# Reading a nanobody interface on a ribose/galactose isomerase

The surface this nanobody covers on its target, a ribose/galactose isomerase from Actinomycetota, combines a helical patch of tryptophan and leucine with a stretch rich in acidic side chains. All structures and changes in binding here come from computation, and none from measurement.

Target sequence: MTAGNFKVIFGADDTNECVAAVREYLRANYETTVVDPTSWPELSEMVARGVAAGEYRFGVLMCWTGTGTAMAANKVPGVRAAQAWEPWIATNARLWNDANVLTMSLKRTAPEVALDCLRAFLAVADPDPEELSQIEKVRGR

Starting nanobody: QVQLVETGGGLVQPGGSLRLSCTASGFTFERNVMTWYRQAPGKQRELVAVILGRSGTANYTDSVRGRFTISRDNTKNMVYLQMNSLKPEDTAVYYCNVAREDSWGQGTQVTVSS

This is the structural model for those sequences.
Amino acid sequence: MTAGNFKVIFGADDTNECVAAVREYLRANYETTVVDPTSWPELSEMVARGVAAGEYRFGVLMCWTGTGTAMAANKVPGVRAAQAWEPWIATNARLWNDANVLTMSLKRTAPEVALDCLRAFLAVADPDPEELSQIEKVRGR
Amino acid sequence: QVQLVETGGGLVQPGGSLRLSCTASGFTFERNVMTWYRQAPGKQRELVAVILGRSGTANYTDSVRGRFTISRDNTKNMVYLQMNSLKPEDTAVYYCNVAREDSWGQGTQVTVSS
């Protein structure tokens, strides 16, 4: 096993080559639950609730822009959803913001870029301790 | 002013090893997370490894886990990347980064060629 031992929950409100690449990567490397297709607000809530309850370490959401899924997931207390479109953003969303849900655009993100963002996000186990005081202002909201 | 200087790149055969070094100055080194990224031709920079400041906790992307080791020496303001079992897909320019200072080194070329 070359990946972490945590569970991931994934949802997307449409399918294409990008969504397929992300889904298949997760299924190959992690214990992964894929949410059944439904509207982007409902699938976002399902992923977010699974993360907030501690059943899944991370959630991954994709919609056309990646913005709606972030908005909806962030309505669930305990979730910190972050949209990323390059690996530096995904890395630092973990380090600076303790993001626990990654969101991406399925229309504007090439499959390789989405995988690079995903891998960066999942690689960072813990946030930067120097950021914990700021993160605490957002946790549980 | 912040400076990051990478060294240790070179040409190596598959299965070989290299050790990259990054010399840092101009910021409070021991408090800052240090990161290695790499960029292959025609691709964007991708994460390789992360090391936390005071704890020294290290994390790796899946493609390098078990082969690469990131480390730091806070007394020398140095970050290292030990790269073992190198593969052709590891060919890239490797960059040291301190995100809080929005700073990158100039990079060092690693070429793995049979």
């Amino acid at each position: 096993m070359t990946a972490g031992n945590f569970k991931v929950i994934f949802g997307a409100d449409d399918t294409n080559e990008c969504v397929a690449a992300v889904r298949e990567y997760l299924r190959a490397n992690y214990e992964t639950t894929v949410v059944d297709p439904t509207s982007w607000p409902e699938l976002s809530e399902m992923v977010a609730r699974g993360v907030a309850a501690g059943e899944y370490r991370f959630g991954v959401l994709m919609c056309w822009t990646g913005t709606g899924t972030a908005m909806a997931a962030n309505k669930v207390p305990g979730v910190r959803a972050a949209q990323a479109w390059e690996p530096w953003i995904a890395t630092n969303a973990r380090l600076w913001n303790d993001a626990n849900v990654l969101t991406m655009s399925l229309k504007r993100t090439a499959p390789e870029v989405a995988l690079d963002c995903l891998r960066a996000f999942l690689a960072v186990a813990d946030p930067d301790p120097e950021e914990l005081s700021q993160i605490e202002k957002v946790r549980g909201r | 002013q912040v400076q990051l200087v990478e060294t240790g790149g070179g040409l190596v055969q598959p299965g070989g090893s290299l050790r990259l070094s990054c010399t840092a100055s101009g910021f409070t080194f021991e408090r800052n997370v240090m990161t290695w990224y790499r960029q292959a031709p025609g691709k964007q920079r991708e994460l390789v490894a992360v090391i936390l400041g005071r704890s020294g906790t290290a994390n790796y992307t899946d493609s390098v886990r078990g082969r690469f080791t990131i480390s730091r020496d806070n007394t020398k303001n140095m970050v290292y990347l030990q790269m073992n079992s190198l593969k052709p897909e590891d060919t890239a320019v490797y960059y040291c980064n301190v995100a809080r200072e929005d700073s990158w080194g100039q990079g060092t070329q690693v070429t793995v060629s049979s």

Residues are numbered sequentially along each chain, without an antibody numbering scheme. Every swap is in the binder, and each variant is compared with the template, the best design up to that point.

## 1. L52P

Q: What does L52P do in CDR2?

A: It is predicted to impair binding. Leu52 grazes the target's Leu95, Pro127 and Pro129, whereas proline makes no steady contact. Elsewhere, binder Leu47 loses its packing on target Thr91, while binder Gln44 gains a hydrogen bond to target Asp116. Proline's shorter reach and rigid backbone may suit this site poorly.

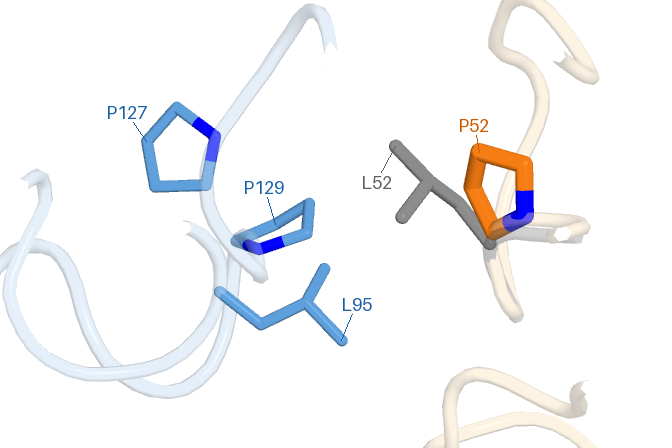
L52P beside target Leu95, Pro127 and Pro129, with the old side chain gray, the new one orange and the target's residues blue. Throughout, dashed lines are the polar contacts of just the one model drawn; only those that persist from model to model count as bonds in the text.

## 2. A99I

Q: How does A99I in CDR3 fare?

A: The variant is a far poorer predicted binder. Ala99 rests against the target's Trp88 and Trp96, but with isoleucine the complex cannot be modelled confidently. Although tryptophans welcome nonpolar partners, there is probably too little room for a branched one.

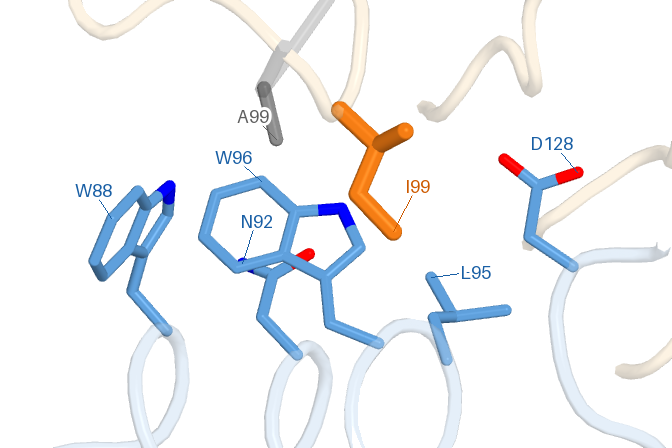
A99I laid onto the template's pose, near target Trp88, Leu95 and Trp96.

## 3. T28K/A99V

Q: What follows from pairing T28K in CDR1 with A99V in CDR3?

A: The pair underperforms badly in silico, and no reliable binding arrangement emerges. Thr28 has no steady target contact in the template, while Ala99 meets both tryptophans. Crowding by valine is the likelier cause, though neither swap is tested alone.

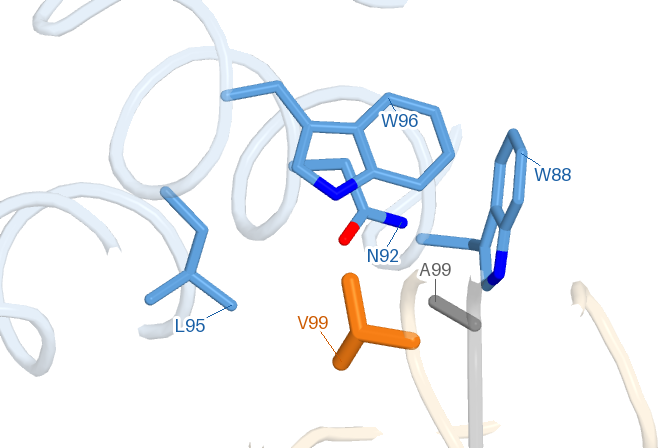
A99V near target Trp88, Leu95 and Trp96.

## 4. V33I

Q: What is the effect of V33I in CDR1?

A: It is predicted to be very harmful. Val33 sits against the target's Leu95 and Asp128, and the variant's placement is uncertain. Isoleucine adds just one carbon, which may disturb a close fit, but the contacts do not establish why the cost is so large.

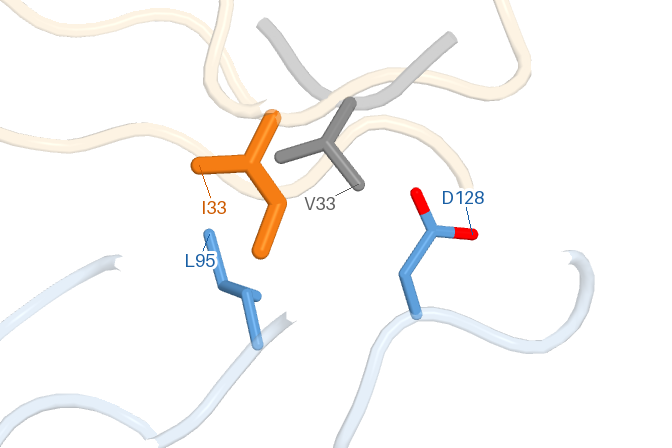
V33I beside target Leu95 and Asp128.

## 5. R54N

Q: How does R54N in CDR2 compare with the template?

A: It is predicted to be harmless, with no real gain, so the template stays. Arg54 forms a salt bridge with the target's Glu130, which asparagine only brushes. That charge pair apparently adds little, as is common when water competes for both partners.

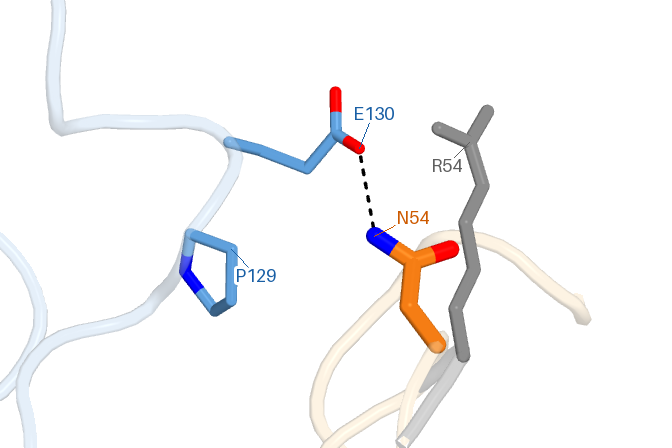
R54N near target Pro129 and Glu130.

## 6. N59E

Q: What happens with N59E in CDR2?

A: The variant is predicted to bind much worse. Asn59 lies against the target's Ala123 and Val124 and hydrogen-bonds to the backbone of Ala125. With glutamate, no trustworthy complex is found. The new negative charge may be unwelcome near backbone oxygens and the target's Asp126.

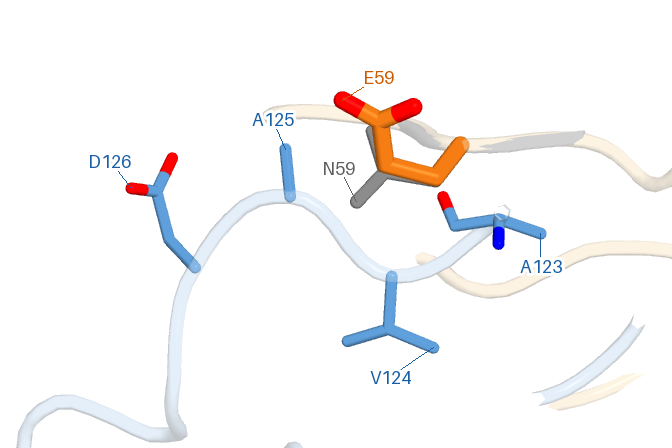
N59E laid onto the template's pose, by target Ala123, Val124, Ala125 and Asp126.

## 7. T57K/A99P

Q: How do T57K in CDR2 and A99P in CDR3 perform together?

A: They are predicted to improve binding, and this variant becomes the template. Thr57 has no steady contact, but lysine reaches the target's Asp126, packing against it and forming a salt bridge. At position 99, proline meets target Leu95 and Trp96 in place of alanine's Trp88 and Trp96.

Binder Val50 loses its contact with Leu95, and binder Asn59 loses both its packing on Ala123 and its hydrogen bond to Ala125. The new charge pair and the compact ring may outweigh these losses, but the credit cannot be divided between them.

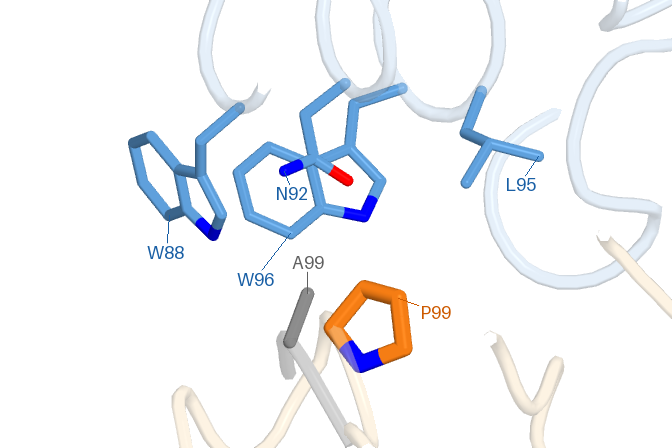
A99P near target Trp88, Leu95 and Trp96.

## 8. D102N

Q: What does D102N do in CDR3?

A: It yields a poorer predicted binder. Aspartate and asparagine both make only glancing contact with the target's Trp88, and binder Arg100 even gains a salt bridge to target Asp128. These contacts do not account for the decline.

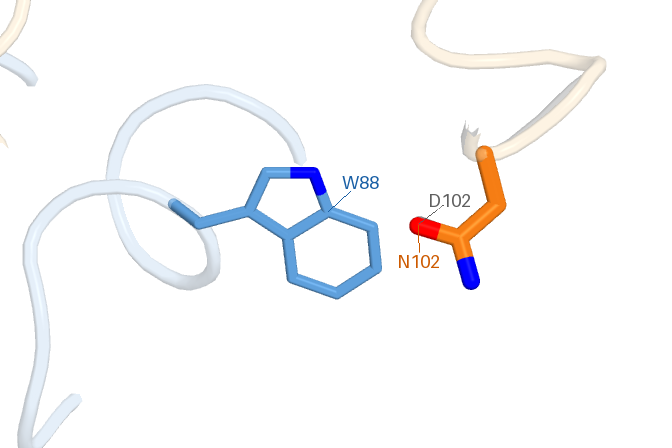
D102N beside target Trp88.

## 9. P99R

Q: How does P99R in CDR3 fare?

A: It is predicted to impair binding severely. Pro99 nestles against the target's Leu95 and Trp96, while the arginine variant has no dependable fit. Despite the acidic residues nearby, a long, charged side chain seems ill suited to this tight nonpolar spot.

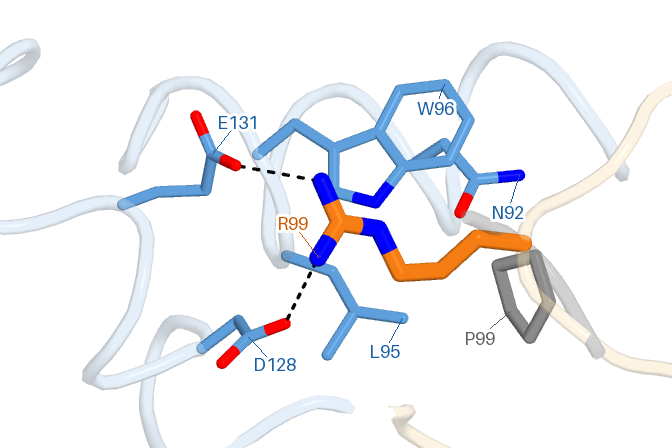
P99R near target Leu95, Trp96, Asp128 and Glu131.

## 10. K57Y/P99V

Q: What comes of combining K57Y in CDR2 with P99V in CDR3?

A: The combination is predicted to bind far worse and cannot be placed with confidence. Tyrosine lacks the charge that pairs Lys57 with the target's Asp126, and valine puts a branch where proline meets Leu95 and Trp96. Either swap, or both, could be responsible.

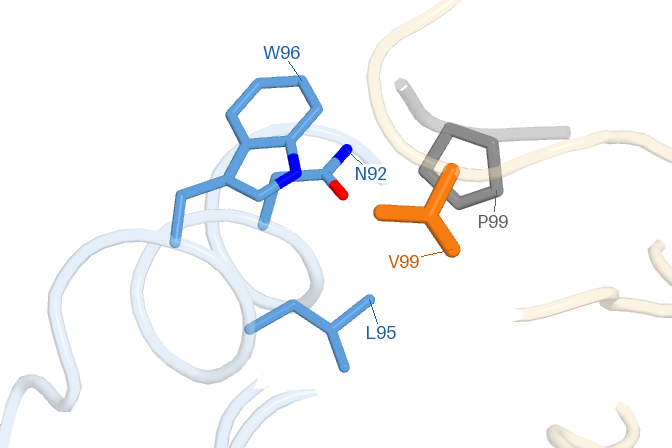
P99V laid onto the template's pose, near target Asn92, Leu95 and Trp96.

## 11. K57H/R100H

Q: What is the effect of K57H in CDR2 together with R100H in CDR3?

A: This variant underperforms heavily in silico, with no convincing complex. In the template, Lys57 pairs with the target's Asp126, and Arg100 forms salt bridges with Glu130 and Glu131. Histidine is shorter and mostly uncharged at neutral pH, so it probably replaces neither well, though the two effects are not separated.

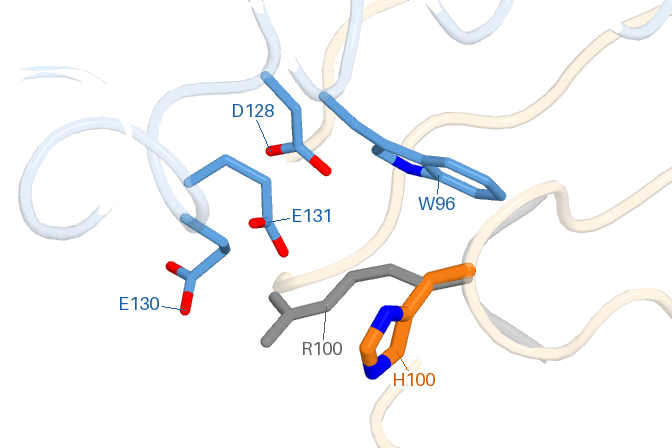
R100H laid onto the template's pose, near target Asp128, Glu130 and Glu131.

## 12. R100P

Q: What happens with R100P in CDR3?

A: The swap is predicted to be very harmful, and the binder's position becomes uncertain. Proline can reproduce neither Arg100's packing on the target's Glu130 nor its salt bridges to Glu130 and Glu131. Losing that long, positive side chain is a plausible cause, and a second consecutive proline may also strain the loop.

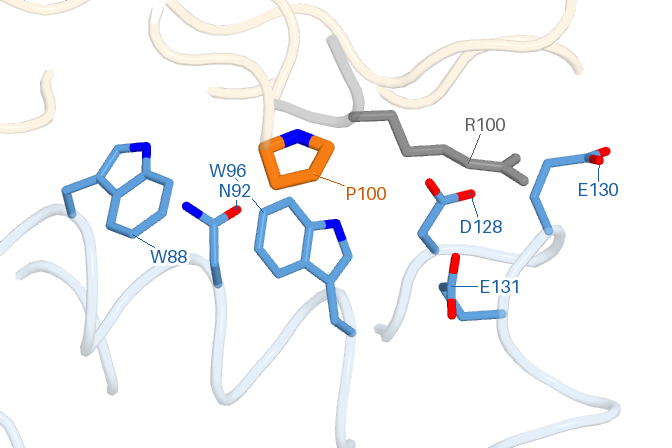
R100P laid onto the template's pose, near target Trp96, Glu130 and Glu131.

## 13. R31V

Q: How does R31V in CDR1 compare with the template?

A: It outperforms the template in silico and takes its place. Arg31 both packs on the target's Glu130 and forms a salt bridge with it, while valine keeps only the packing. The bridge appears dispensable, perhaps because other binder arginines lie nearby, but the contacts alone do not explain the gain.

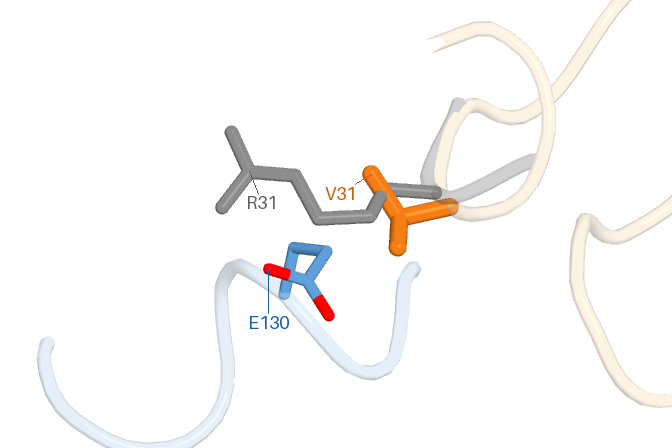
R31V beside target Glu130.

## 14. R100G

Q: What does R100G do in CDR3?

A: It makes a much poorer predicted binder, with no well-defined placement. In this template Arg100 forms a salt bridge with the target's Glu131, which glycine cannot supply. Since flexible glycine and rigid proline both do badly here, the missing arginine is the simplest shared explanation.

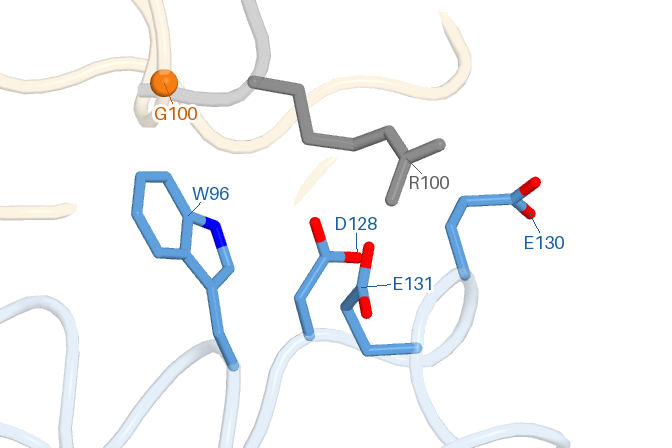
R100G laid onto the template's pose, near target Asp128, Glu130 and Glu131.

## 15. P99L/R100I

Q: How does the CDR3 pair P99L/R100I perform?

A: It is predicted to bind far worse, and no credible complex results. Leucine adds bulk where Pro99 touches the target's Trp96, and isoleucine removes the charge that pairs with Glu131. Both fit earlier patterns, so neither can take sole blame.

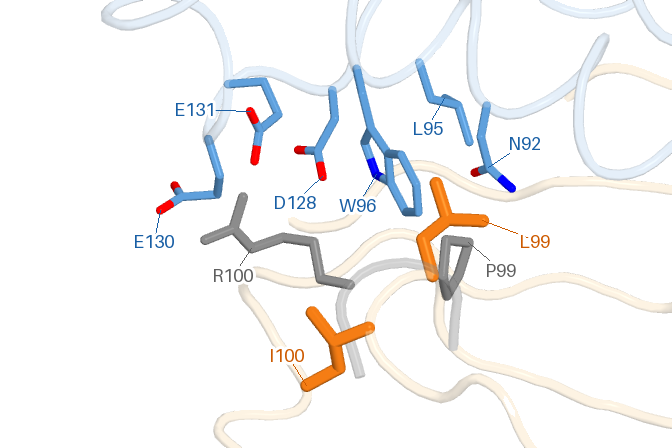
P99L/R100I laid onto the template's pose, near target Leu95, Trp96, Glu130 and Glu131.

## 16. L52M

Q: What is the effect of L52M in CDR2?

A: It is predicted to be helpful, and the variant becomes the template. Leu52 only skims the target's Asp126 in the preceding design, whereas methionine packs against it. Binder Asn59 also regains its hydrogen bond to the backbone of target Ala125. Methionine's longer, flexible chain probably follows this target loop more closely.

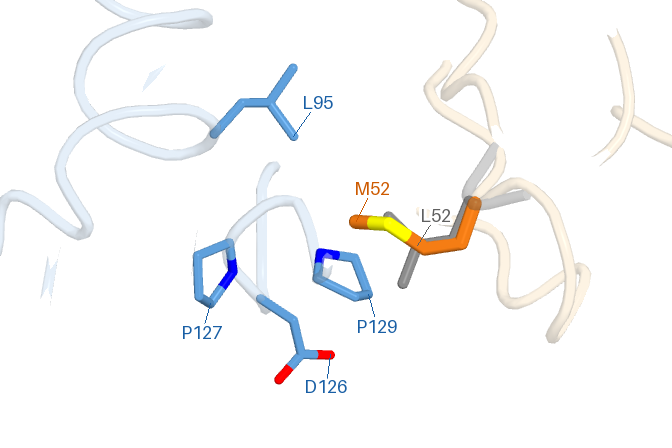
L52M near target Leu95, Asp126, Pro127 and Pro129.

## 17. V33I/P99A

Q: What follows from V33I in CDR1 with P99A in CDR3?

A: The pair is predicted to impair binding greatly, so the template stays. Ile33 keeps valine's contacts with the target's Leu95 and Asp128, while Ala99 meets Trp88 and Trp96 instead of Leu95 and Trp96.

Binder Arg100 gains a salt bridge to Asp128 and shifts its packing from Glu130 to Glu131. In the binder's framework, Thr61 loses contact with target Arg119, and Asp62 loses its hydrogen bond to target Tyr30. These changes suggest a slightly shifted binder. V33I is a suspect given its earlier result, but P99A may contribute.

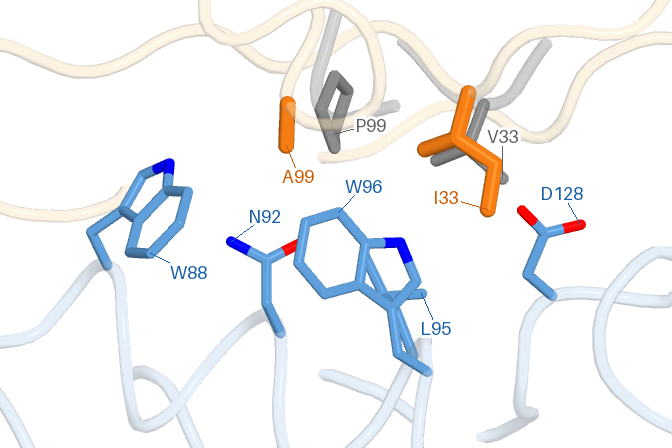
V33I/P99A near target Trp88, Leu95, Trp96 and Asp128.

## The resulting design

The best design overall is variant 16, which carries R31V/L52M/T57K/A99P. It is predicted to bind far better than the starting nanobody, and its interface is modelled with confidence.

Final nanobody: QVQLVETGGGLVQPGGSLRLSCTASGFTFEVNVMTWYRQAPGKQRELVAVIMGRSGKANYTDSVRGRFTISRDNTKNMVYLQMNSLKPEDTAVYYCNVPREDSWGQGTQVTVSS

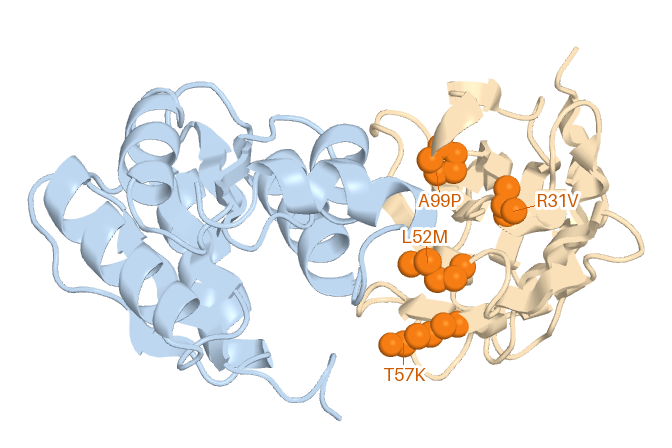
The whole final complex, with the target pale blue, the binder pale orange and the side chains that differ from the start as orange spheres.

## What this target wants

The predictions favor compact nonpolar side chains against the target's Leu95 and Trp96: valine at binder position 33, and proline or alanine at 99. Along the acidic stretch, they favor Arg100 facing Glu131 and Met52 against Asp126, with Asn59 at the neighboring backbone. Lys57 also pairs with Asp126, although its predicted benefit is seen only together with Pro99. Salt bridges are not equally valuable, since those from positions 31 and 54 to Glu130 can each be given up.

The binder's framework supplies much of the remaining interface. Tyr37 and Trp104 pack on target Trp88, Leu47 packs on Thr91 and Ala120, Lys43 pairs with Glu112, and Asp62 hydrogen-bonds to Tyr25 and Tyr30. These positions are never varied, so their importance is inferred from contacts alone.

In the binder, the predictions argue against branched or long side chains at 99, isoleucine at 33, proline at 52, glutamate at 59, asparagine at 102 and giving up the arginine at 100.